The target was a chorismate pyruvate-lyase family protein from Streptomyces.

Target sequence: MLLTSDGSTTLLLEALVGEELVVHVSSQEQRPAGEFSEASMVFHDLTDRCPLLVRRSQVHMRQGEPISDNLVRAPVDGSALYALMEDRQAPLGRGMGRLGVSQARQLLSMGLGSWPDTPGSTKTCASKTYVMVERGRPVMYMAEKFNPAYVPVRTQDQVPASA

Starting binder sequence: GRRFSRSEARRALRRIIRVLEEMADQLVEQAGSDGFDPDDLLQEFLDDAEFLLQVFANRYGDPDPQQELRNFIDEAFRRLQEALRRRQ

This is the structural model for those sequences.
């Protein structure tokens, strides 16, 4: 299975651009679950004080700007998937395939997000959010945003409300 | 925006086809494991394949390789669907 933001789409993007991509983990920390309303909704058994692993990463060509900007949240629960996420240097999808971890991906939303343009300004980008599920239990929340220079917004997603 | 030649688009098409084939094979292997619904696996393949098609069309722009990729995705989906049915 091609999985998760800094792993699963990395292989797809590598094929598209024709070079091996680099993952840069810009932050990885544990934060109280109450700080993340959408992630708390996904992880039904967490209280507001339960720690979530929160990881932000960018995928880019070796000498290029970021192609994707990715947010990952996962319960601190000792699972094989959590152990994989603690490795800040490895793409999640590549590592998950190597470990033989069995997860299903459930799409939560697909649509538009905001990408940095100039200081204080943003531009529209494609985005996806989804949950990794293991044996019917959510184990990871993923939000991917894609640089519009590489992954443009779909024409049908850009249609103005005048229709 | 950089413009890409037809030969660059076709090289990218070949790389993408290999990734889609590997992805389909991995999904079939995954279906042999506990807890996977074949319909969910099929939807996952479609989501990734449609993502690739959209980005490929925009980046390379050449309609002939785009149509070739669409045709491949449709055939790969049918083969995946049959392979998953046989594993039930």
């Amino acid at each position: 299975m091609l999985l998760t933001s800094d792993g699963s789409t990395t292989l797809l993007l590598e094929a598209l651009v024709g070079e091996e991509l680099v993952v840069h983990v810009s932050s990885q920390e544990q934060r109280p679950a109450g700080e993340f309303s959408e992630a708390s909704m996904v992880f039904h058994d967490l209280t507001d004080r339960c720690p979530l692993l929160v990881r932000r990463s960018q995928v880019h060509m070796r000498q290029g700007e970021p192609i994707s900007d990715n947010l990952v949240r996962a319960p601190v629960d000792g699972s094989a998937l959590y152990a994989l996420m603690e490795d800040r240097q490895a793409p999640l999808g590549r590592g998950m395939g190597r470990l033989g971890v069995s997860q299903a991906r459930q799409l939560l939303s697909m649509g538009l997000g905001s990408w940095p343009d100039t200081p204080g300004s943003t531009k529209t980008c494609a985005s996806k959010t989804y949950v990794m599920v293991e044996r019917g239990r959510p184990v990871m929340y993923m939000a991917e945003k894609f640089n519009p220079a590489y992954v443009p917004v779909r024409t049908q997603d850009q249609v103005p409300a005048s229709a | 925006g950089r413009r890409f030649s037809r030969s660059e688009a076709r090289r990218a098409l070949r790389r993408i086809i290999r990734v889609l084939e590997e992805m389909a094979d991995q999904l079939v292997e995954q279906a042999g494991s506990d807890g996977f619904d074949p319909d969910d696996l099929l939807q996952e393949f479609l989501d990734d394949a449609e993502f690739l098609l959209q980005v490929f069309a925009n980046r390379y722009g050449d309609p002939d390789p785009q149509q070739e990729l669409r045709n491949f995705i449709d055939e790969a989906f049918r083969r995946l669907q049959e392979a998953l049915r046989r594993r039930q």

All structures and binding effects described here were computed, and only experiments could confirm them.

Carrying F36W, the first candidate was predicted to bind about as well as its parent, the best design so far, which here was the starting binder. In a binder loop, Phe36 had rested against target Met1, Ser102 and Gln103. The larger tryptophan met target Ala104 instead, apparently an even trade, and the swap was not kept.

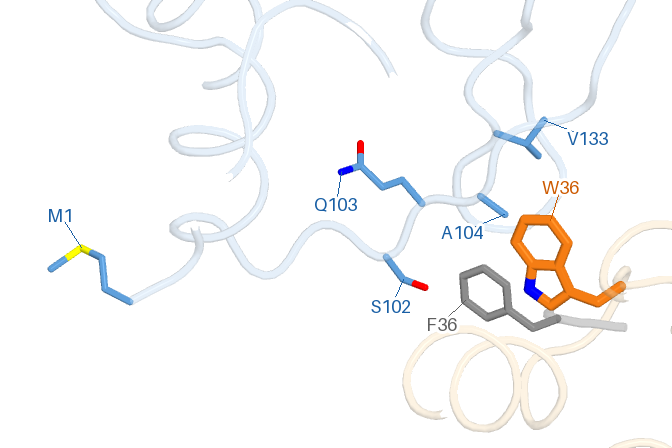
F36W near target Met1, Ser102, Gln103 and Ala104, with the old side chain gray, the new one orange and the target residues blue. These views use one predicted model apiece and draw its polar contacts as dashes; a bond that most other predictions lack is treated as absent in the text.

In comparison to the parent, the candidate carrying Q54S showed essentially no change in predicted affinity. Gln54, on the binder's second helix, had lain against target Arg154 and hydrogen-bonded to it, whereas serine only grazed target Pro152. That bond seemed to be worth little, and the parent stood.

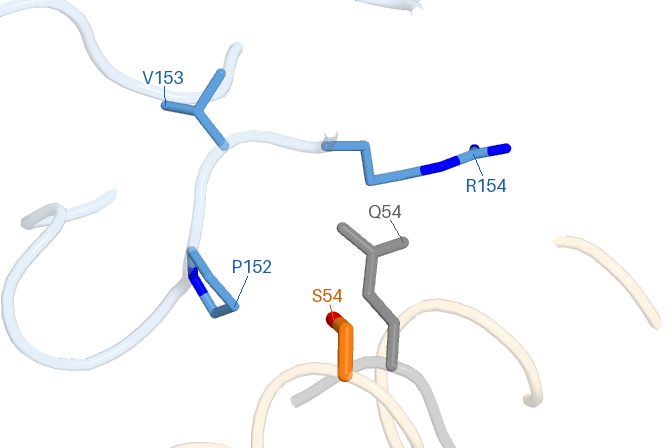
Q54S beside target Pro152, Val153 and Arg154.

With R15K and Y60F together, predicted binding suffered severely. Binder Arg15 had hydrogen-bonded to the backbone of target Ala15 and Leu16, and binder Tyr60 to that of Leu16. The candidate could not be placed reliably and was dropped. Removing the guanidinium and hydroxyl groups may have released the end of this target helix, but neither swap could be blamed alone.

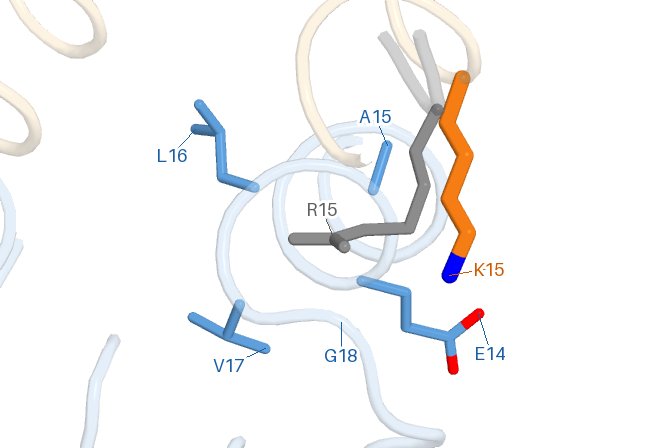
R15K with target Ala15, Leu16 and Gly18.

The prediction for D47S was that binding stayed flat. Binder Asp47 had only skirted target Arg105 and Leu107, and serine was similarly peripheral to target Leu107 and Lys128. Although binder Asp48 gained a salt bridge to that lysine, no advantage followed, and the aspartate at position 47 remained.

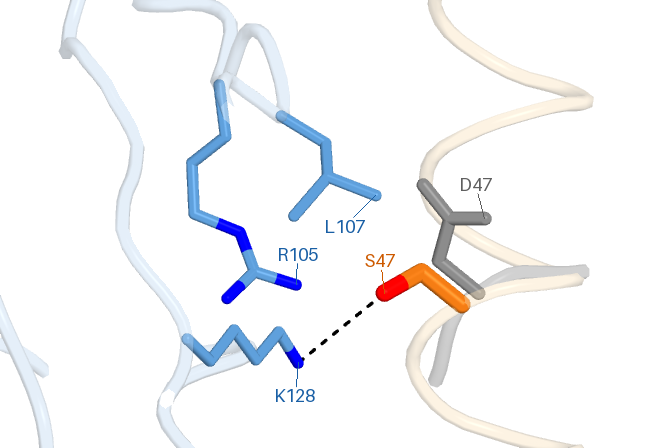
D47S near target Arg105, Leu107 and Lys128.

For this binder, I16E with D47Y greatly hindered predicted binding. Ile16, on the binder's first helix, had covered target Ala15 and Leu16, while binder Asp47 had been marginal. No trustworthy arrangement of the complex emerged, and the pair was discarded. A charge against that nonpolar patch was a plausible cause, though the bulky tyrosine could have contributed.

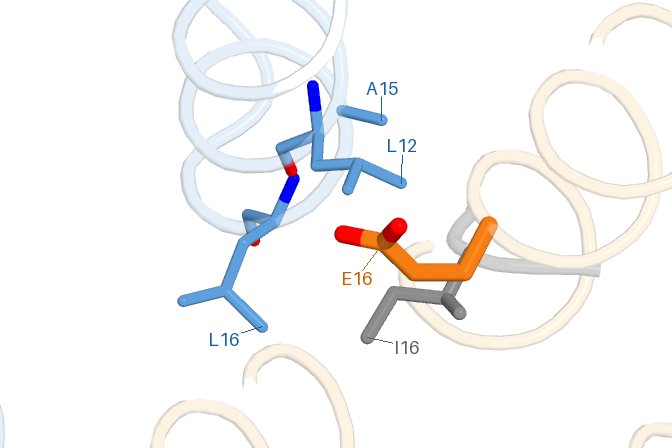
I16E with target Leu12, Ala15 and Leu16.

Carrying L41H, the next candidate was predicted to be a stronger binder than the parent. Leu41, on the binder's second helix, had made no lasting contact with the target. Histidine hydrogen-bonded to the backbone of target Val101 and leaned on target Ala104, while binder Val19, Leu20 and Met23 settled against target Leu12. A ring able both to pack and to hydrogen-bond probably suited this accessible backbone better than leucine did. This candidate became the parent.

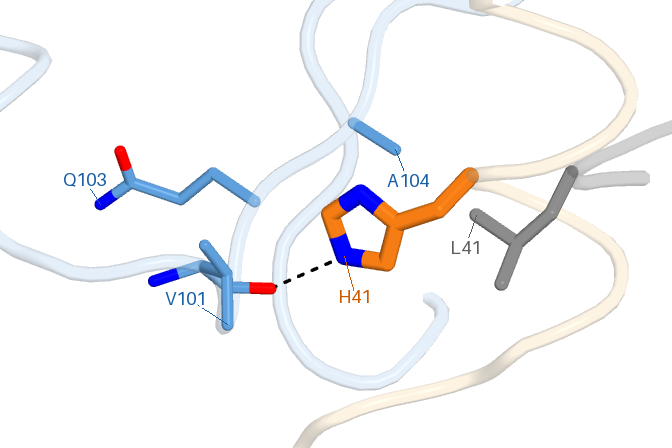
L41H beside target Val101, Gln103 and Ala104.

In comparison to the new parent, the candidate carrying R15M and N58L showed a large loss of computed affinity. Binder Met15 still touched target Ala15 but could not make arginine's backbone hydrogen bonds. Binder Leu58 lay against target Pro152 and Arg154, giving up asparagine's bonds to the backbone of target Ala149 and Tyr150. This second setback on replacing Arg15 cast suspicion on that change without isolating it. Neither swap was kept.

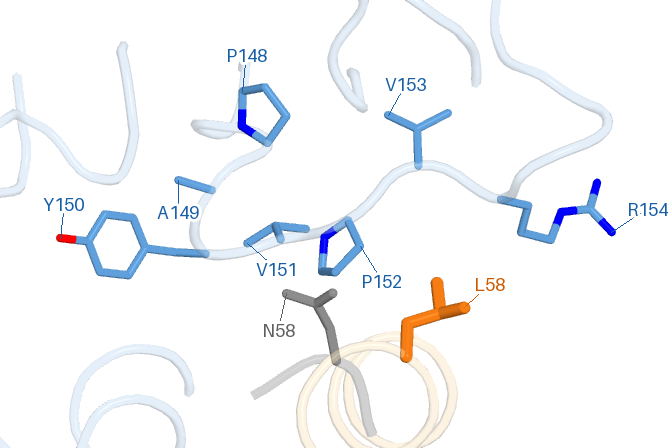
N58L with target Ala149, Tyr150, Pro152 and Arg154.

As for I16V, modelled binding was essentially unaffected. Valine reached target Ala15 and Leu16 just as isoleucine had, suggesting that a slightly smaller nonpolar branch sufficed here. The parent retained Ile16.

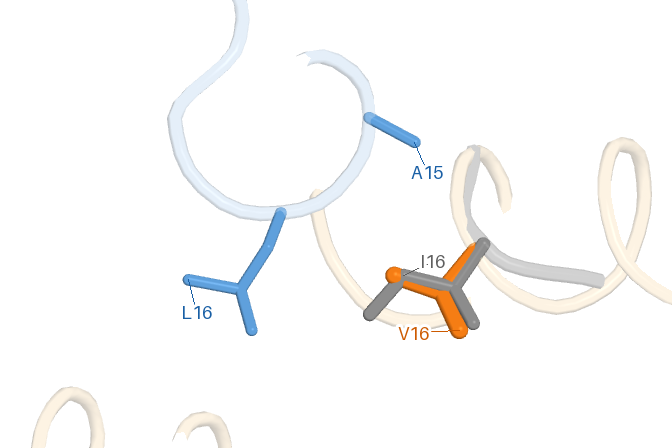
I16V beside target Ala15 and Leu16.

The computed call for D48N was that binding held level. Binder Asp48 had formed a salt bridge with target Arg105 and a hydrogen bond with target Ser8, and asparagine preserved only the packing against target Leu12. Those polar links may have done little more than repay the cost of shedding water, or a new backbone bond between binder Asp34 and target Ser102 may have compensated. The parent was unchanged.

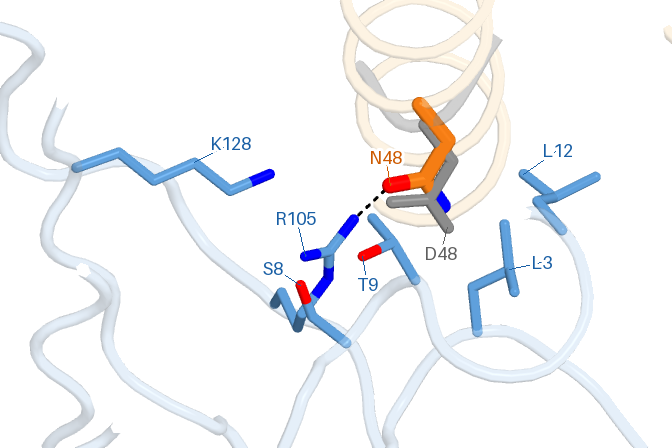
D48N among target Ser8, Leu12 and Arg105.

For this binder, Q30H was predicted to be binding-neutral. In the parent, Gln30 on the first helix rested against target Val101. Histidine did the same without adding a hydrogen bond, and it was not adopted.

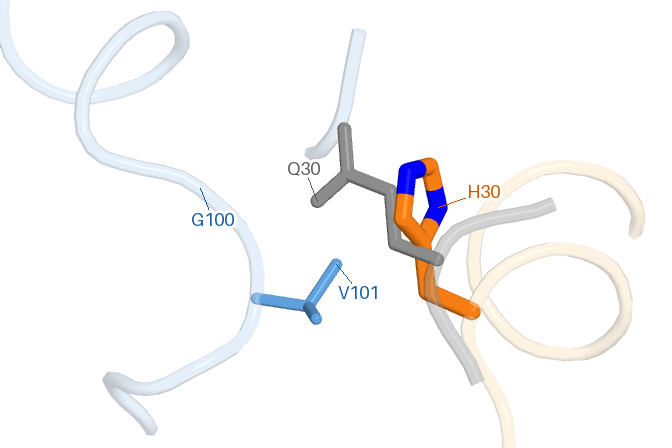
Q30H near target Gly100 and Val101.

Carrying R59T, the candidate was expected to be a far weaker binder than the parent. Binder Arg59 had stretched across target Leu16 and Val17, whereas threonine merely brushed target Leu16, Tyr150 and Pro152. Binder Asn58 also lost its bond to the Tyr150 backbone. Arginine's long hydrocarbon stem probably supplied packing that a short, branched residue could not, and Arg59 stayed.

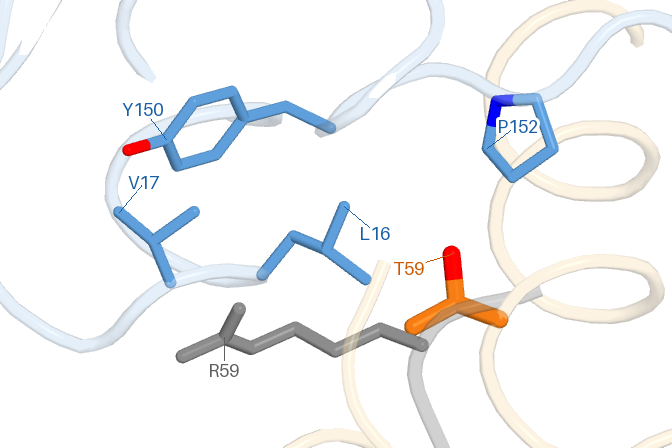
R59T with target Leu16, Val17, Tyr150 and Pro152.

Compared with the parent, the candidate carrying E22I showed no appreciable change in modelled affinity. Binder Glu22 had lacked a steady partner on the target, and isoleucine found one in Leu2. A contact with this terminal loop perhaps offered too little to matter, and the swap was set aside.

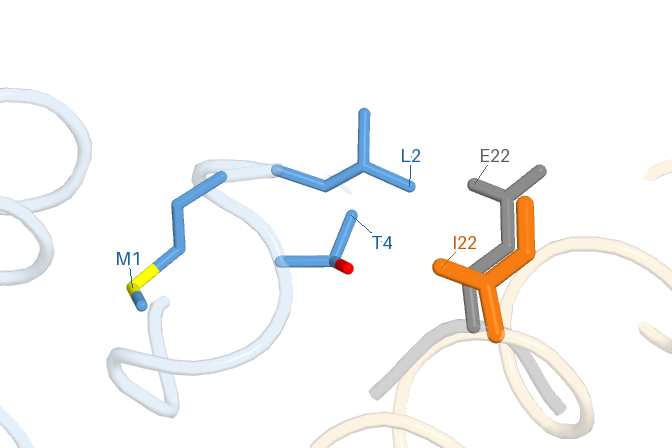
E22I near target Met1, Leu2 and Thr4.

With E44N and N58F together, predicted binding improved. Binder Asn44 lost glutamate's salt bridge to target Arg105 but still lay against that residue and hydrogen-bonded to its backbone. Binder Phe58 gave up asparagine's backbone bonds and packed against target Tyr150 as well as Pro152. Binder Gln26 and Gln54 also gained bonds to the backbone of target Met1 and Pro152, respectively. Aromatic rings pair well with tyrosine and proline, which may explain the gain, although neither swap was tested alone. Both passed into the new parent.

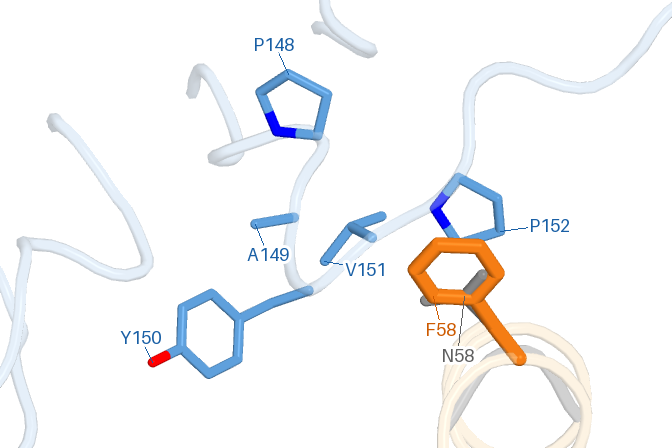
N58F beside target Ala149, Tyr150 and Pro152.

The prediction for M23Y was that binding remained flat. Binder Met23 had touched target Met1 and Leu12, while tyrosine met target Leu3 and hydrogen-bonded to target Arg105. The new contacts apparently just replaced the old, and methionine was retained.

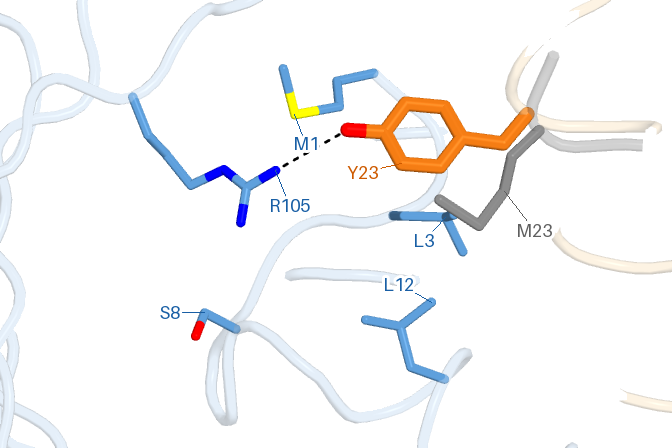
M23Y among target Met1, Leu3, Leu12 and Arg105.

For this binder, F56I sharply hindered computed binding. Both side chains made only glancing contact with target Leu16, so their direct contacts did not explain the result. Elsewhere, binder Leu52 lost its packing on target Leu16, binder Gln54 its packing on target Pro152, and binder Gln26 its bond to target Met1. The ring may have helped hold the binder's helices in position. The swap was rejected.

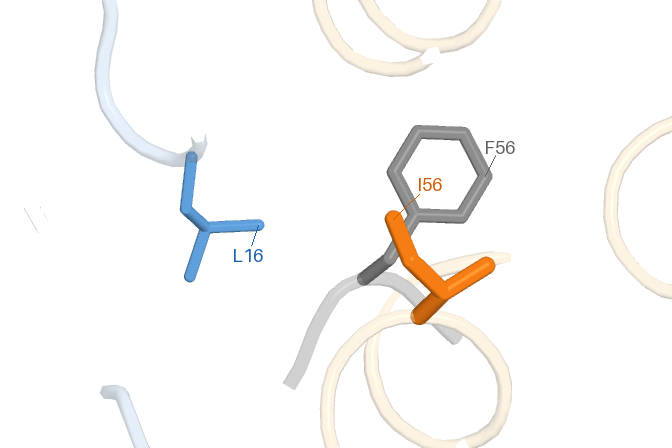
F56I near target Leu16.

Carrying L52I, the candidate was predicted to bind more strongly than the parent. Isoleucine, like leucine, sat against target Leu12 and Leu16, but its surroundings changed. Binder Val19, Leu20 and Phe56 gained contacts with target Leu11, Leu12 and Leu16, respectively, while binder Arg15 lost its bond to the Leu16 backbone and binder Asp48 its contact with Leu12. Moving the side chain's branch point probably let the nonpolar surfaces fit more closely. This candidate became the parent.

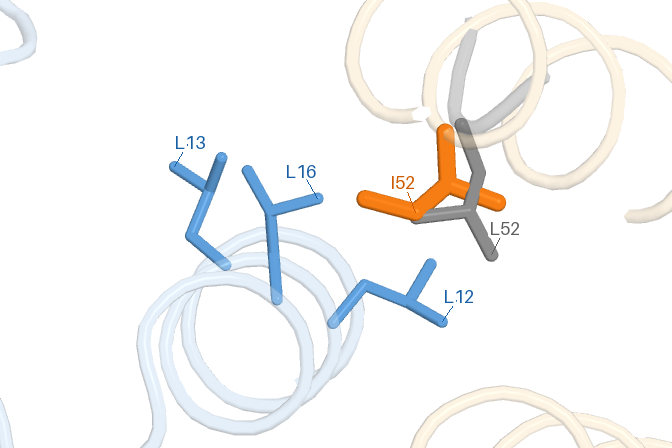
L52I with target Leu12, Leu13 and Leu16.

In comparison to that parent, the candidate carrying F56E showed a loss of predicted affinity. Binder Phe56 had rested on target Leu16, but with glutamate the binder shifted on the target. Glu56 lay against target Pro152 and made a main-chain hydrogen bond with target Tyr150, and binder Asp34 lost its salt bridge to target Arg135. A charge was presumably a poor substitute for the ring in this nonpolar cluster, and the swap was dropped.

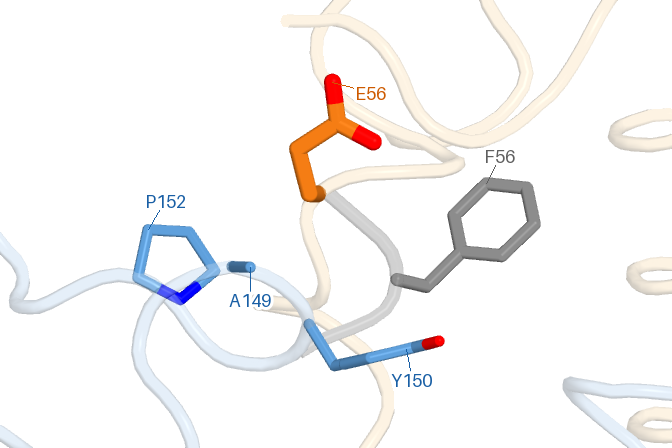
F56E near target Ala149, Tyr150 and Pro152, with the old binder laid onto the new pose.

The best design therefore carried L41H, E44N, L52I and N58F. It had a confidently modelled interface and was predicted to bind far better than the starting binder.

Final binder sequence: GRRFSRSEARRALRRIIRVLEEMADQLVEQAGSDGFDPDDHLQNFLDDAEFILQVFAFRYGDPDPQQELRNFIDEAFRRLQEALRRRQ

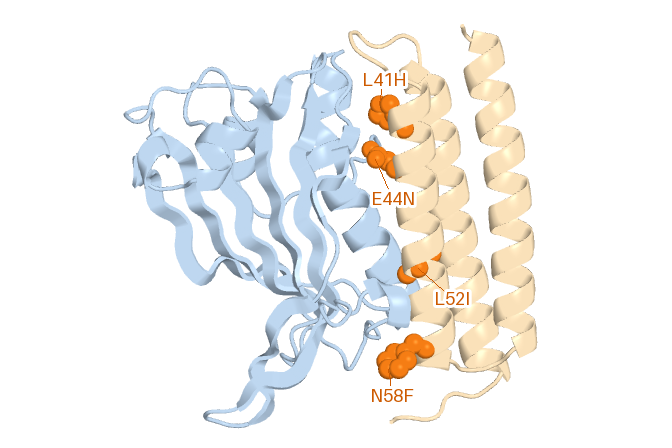
The whole final complex, with the target pale blue, the binder pale orange and the side chains that differ from the start as orange spheres.

Overall, the predictions favored a close nonpolar fit around target Leu12, Ala15 and Leu16. The binder supplied it through isoleucine or valine at position 16, Val19, Leu20, Val55, Phe56 and isoleucine in preference to leucine at 52, with Phe51 extending the surface to target Phe146 and Val151. At the end of that target helix, they favored the long Arg59 side chain on the binder for packing, along with Arg15 and Tyr60 as hydrogen-bond donors to the target backbone, though those two were changed only in paired swaps.

On the flanks, the predictions favored binder His41 beside target residues 101 to 104 and, as a pair, binder Asn44 at target Arg105 with an aromatic Phe58 against target Tyr150 and Pro152. The single swaps at binder positions 22, 23, 30, 36, 47, 48 and 54 made little computed difference, even when hydrogen bonds or salt bridges came and went. The binder changes to avoid, by these predictions, were shortening Arg59, replacing the Phe56 ring and, less certainly, giving up Arg15 or placing a charge at position 16.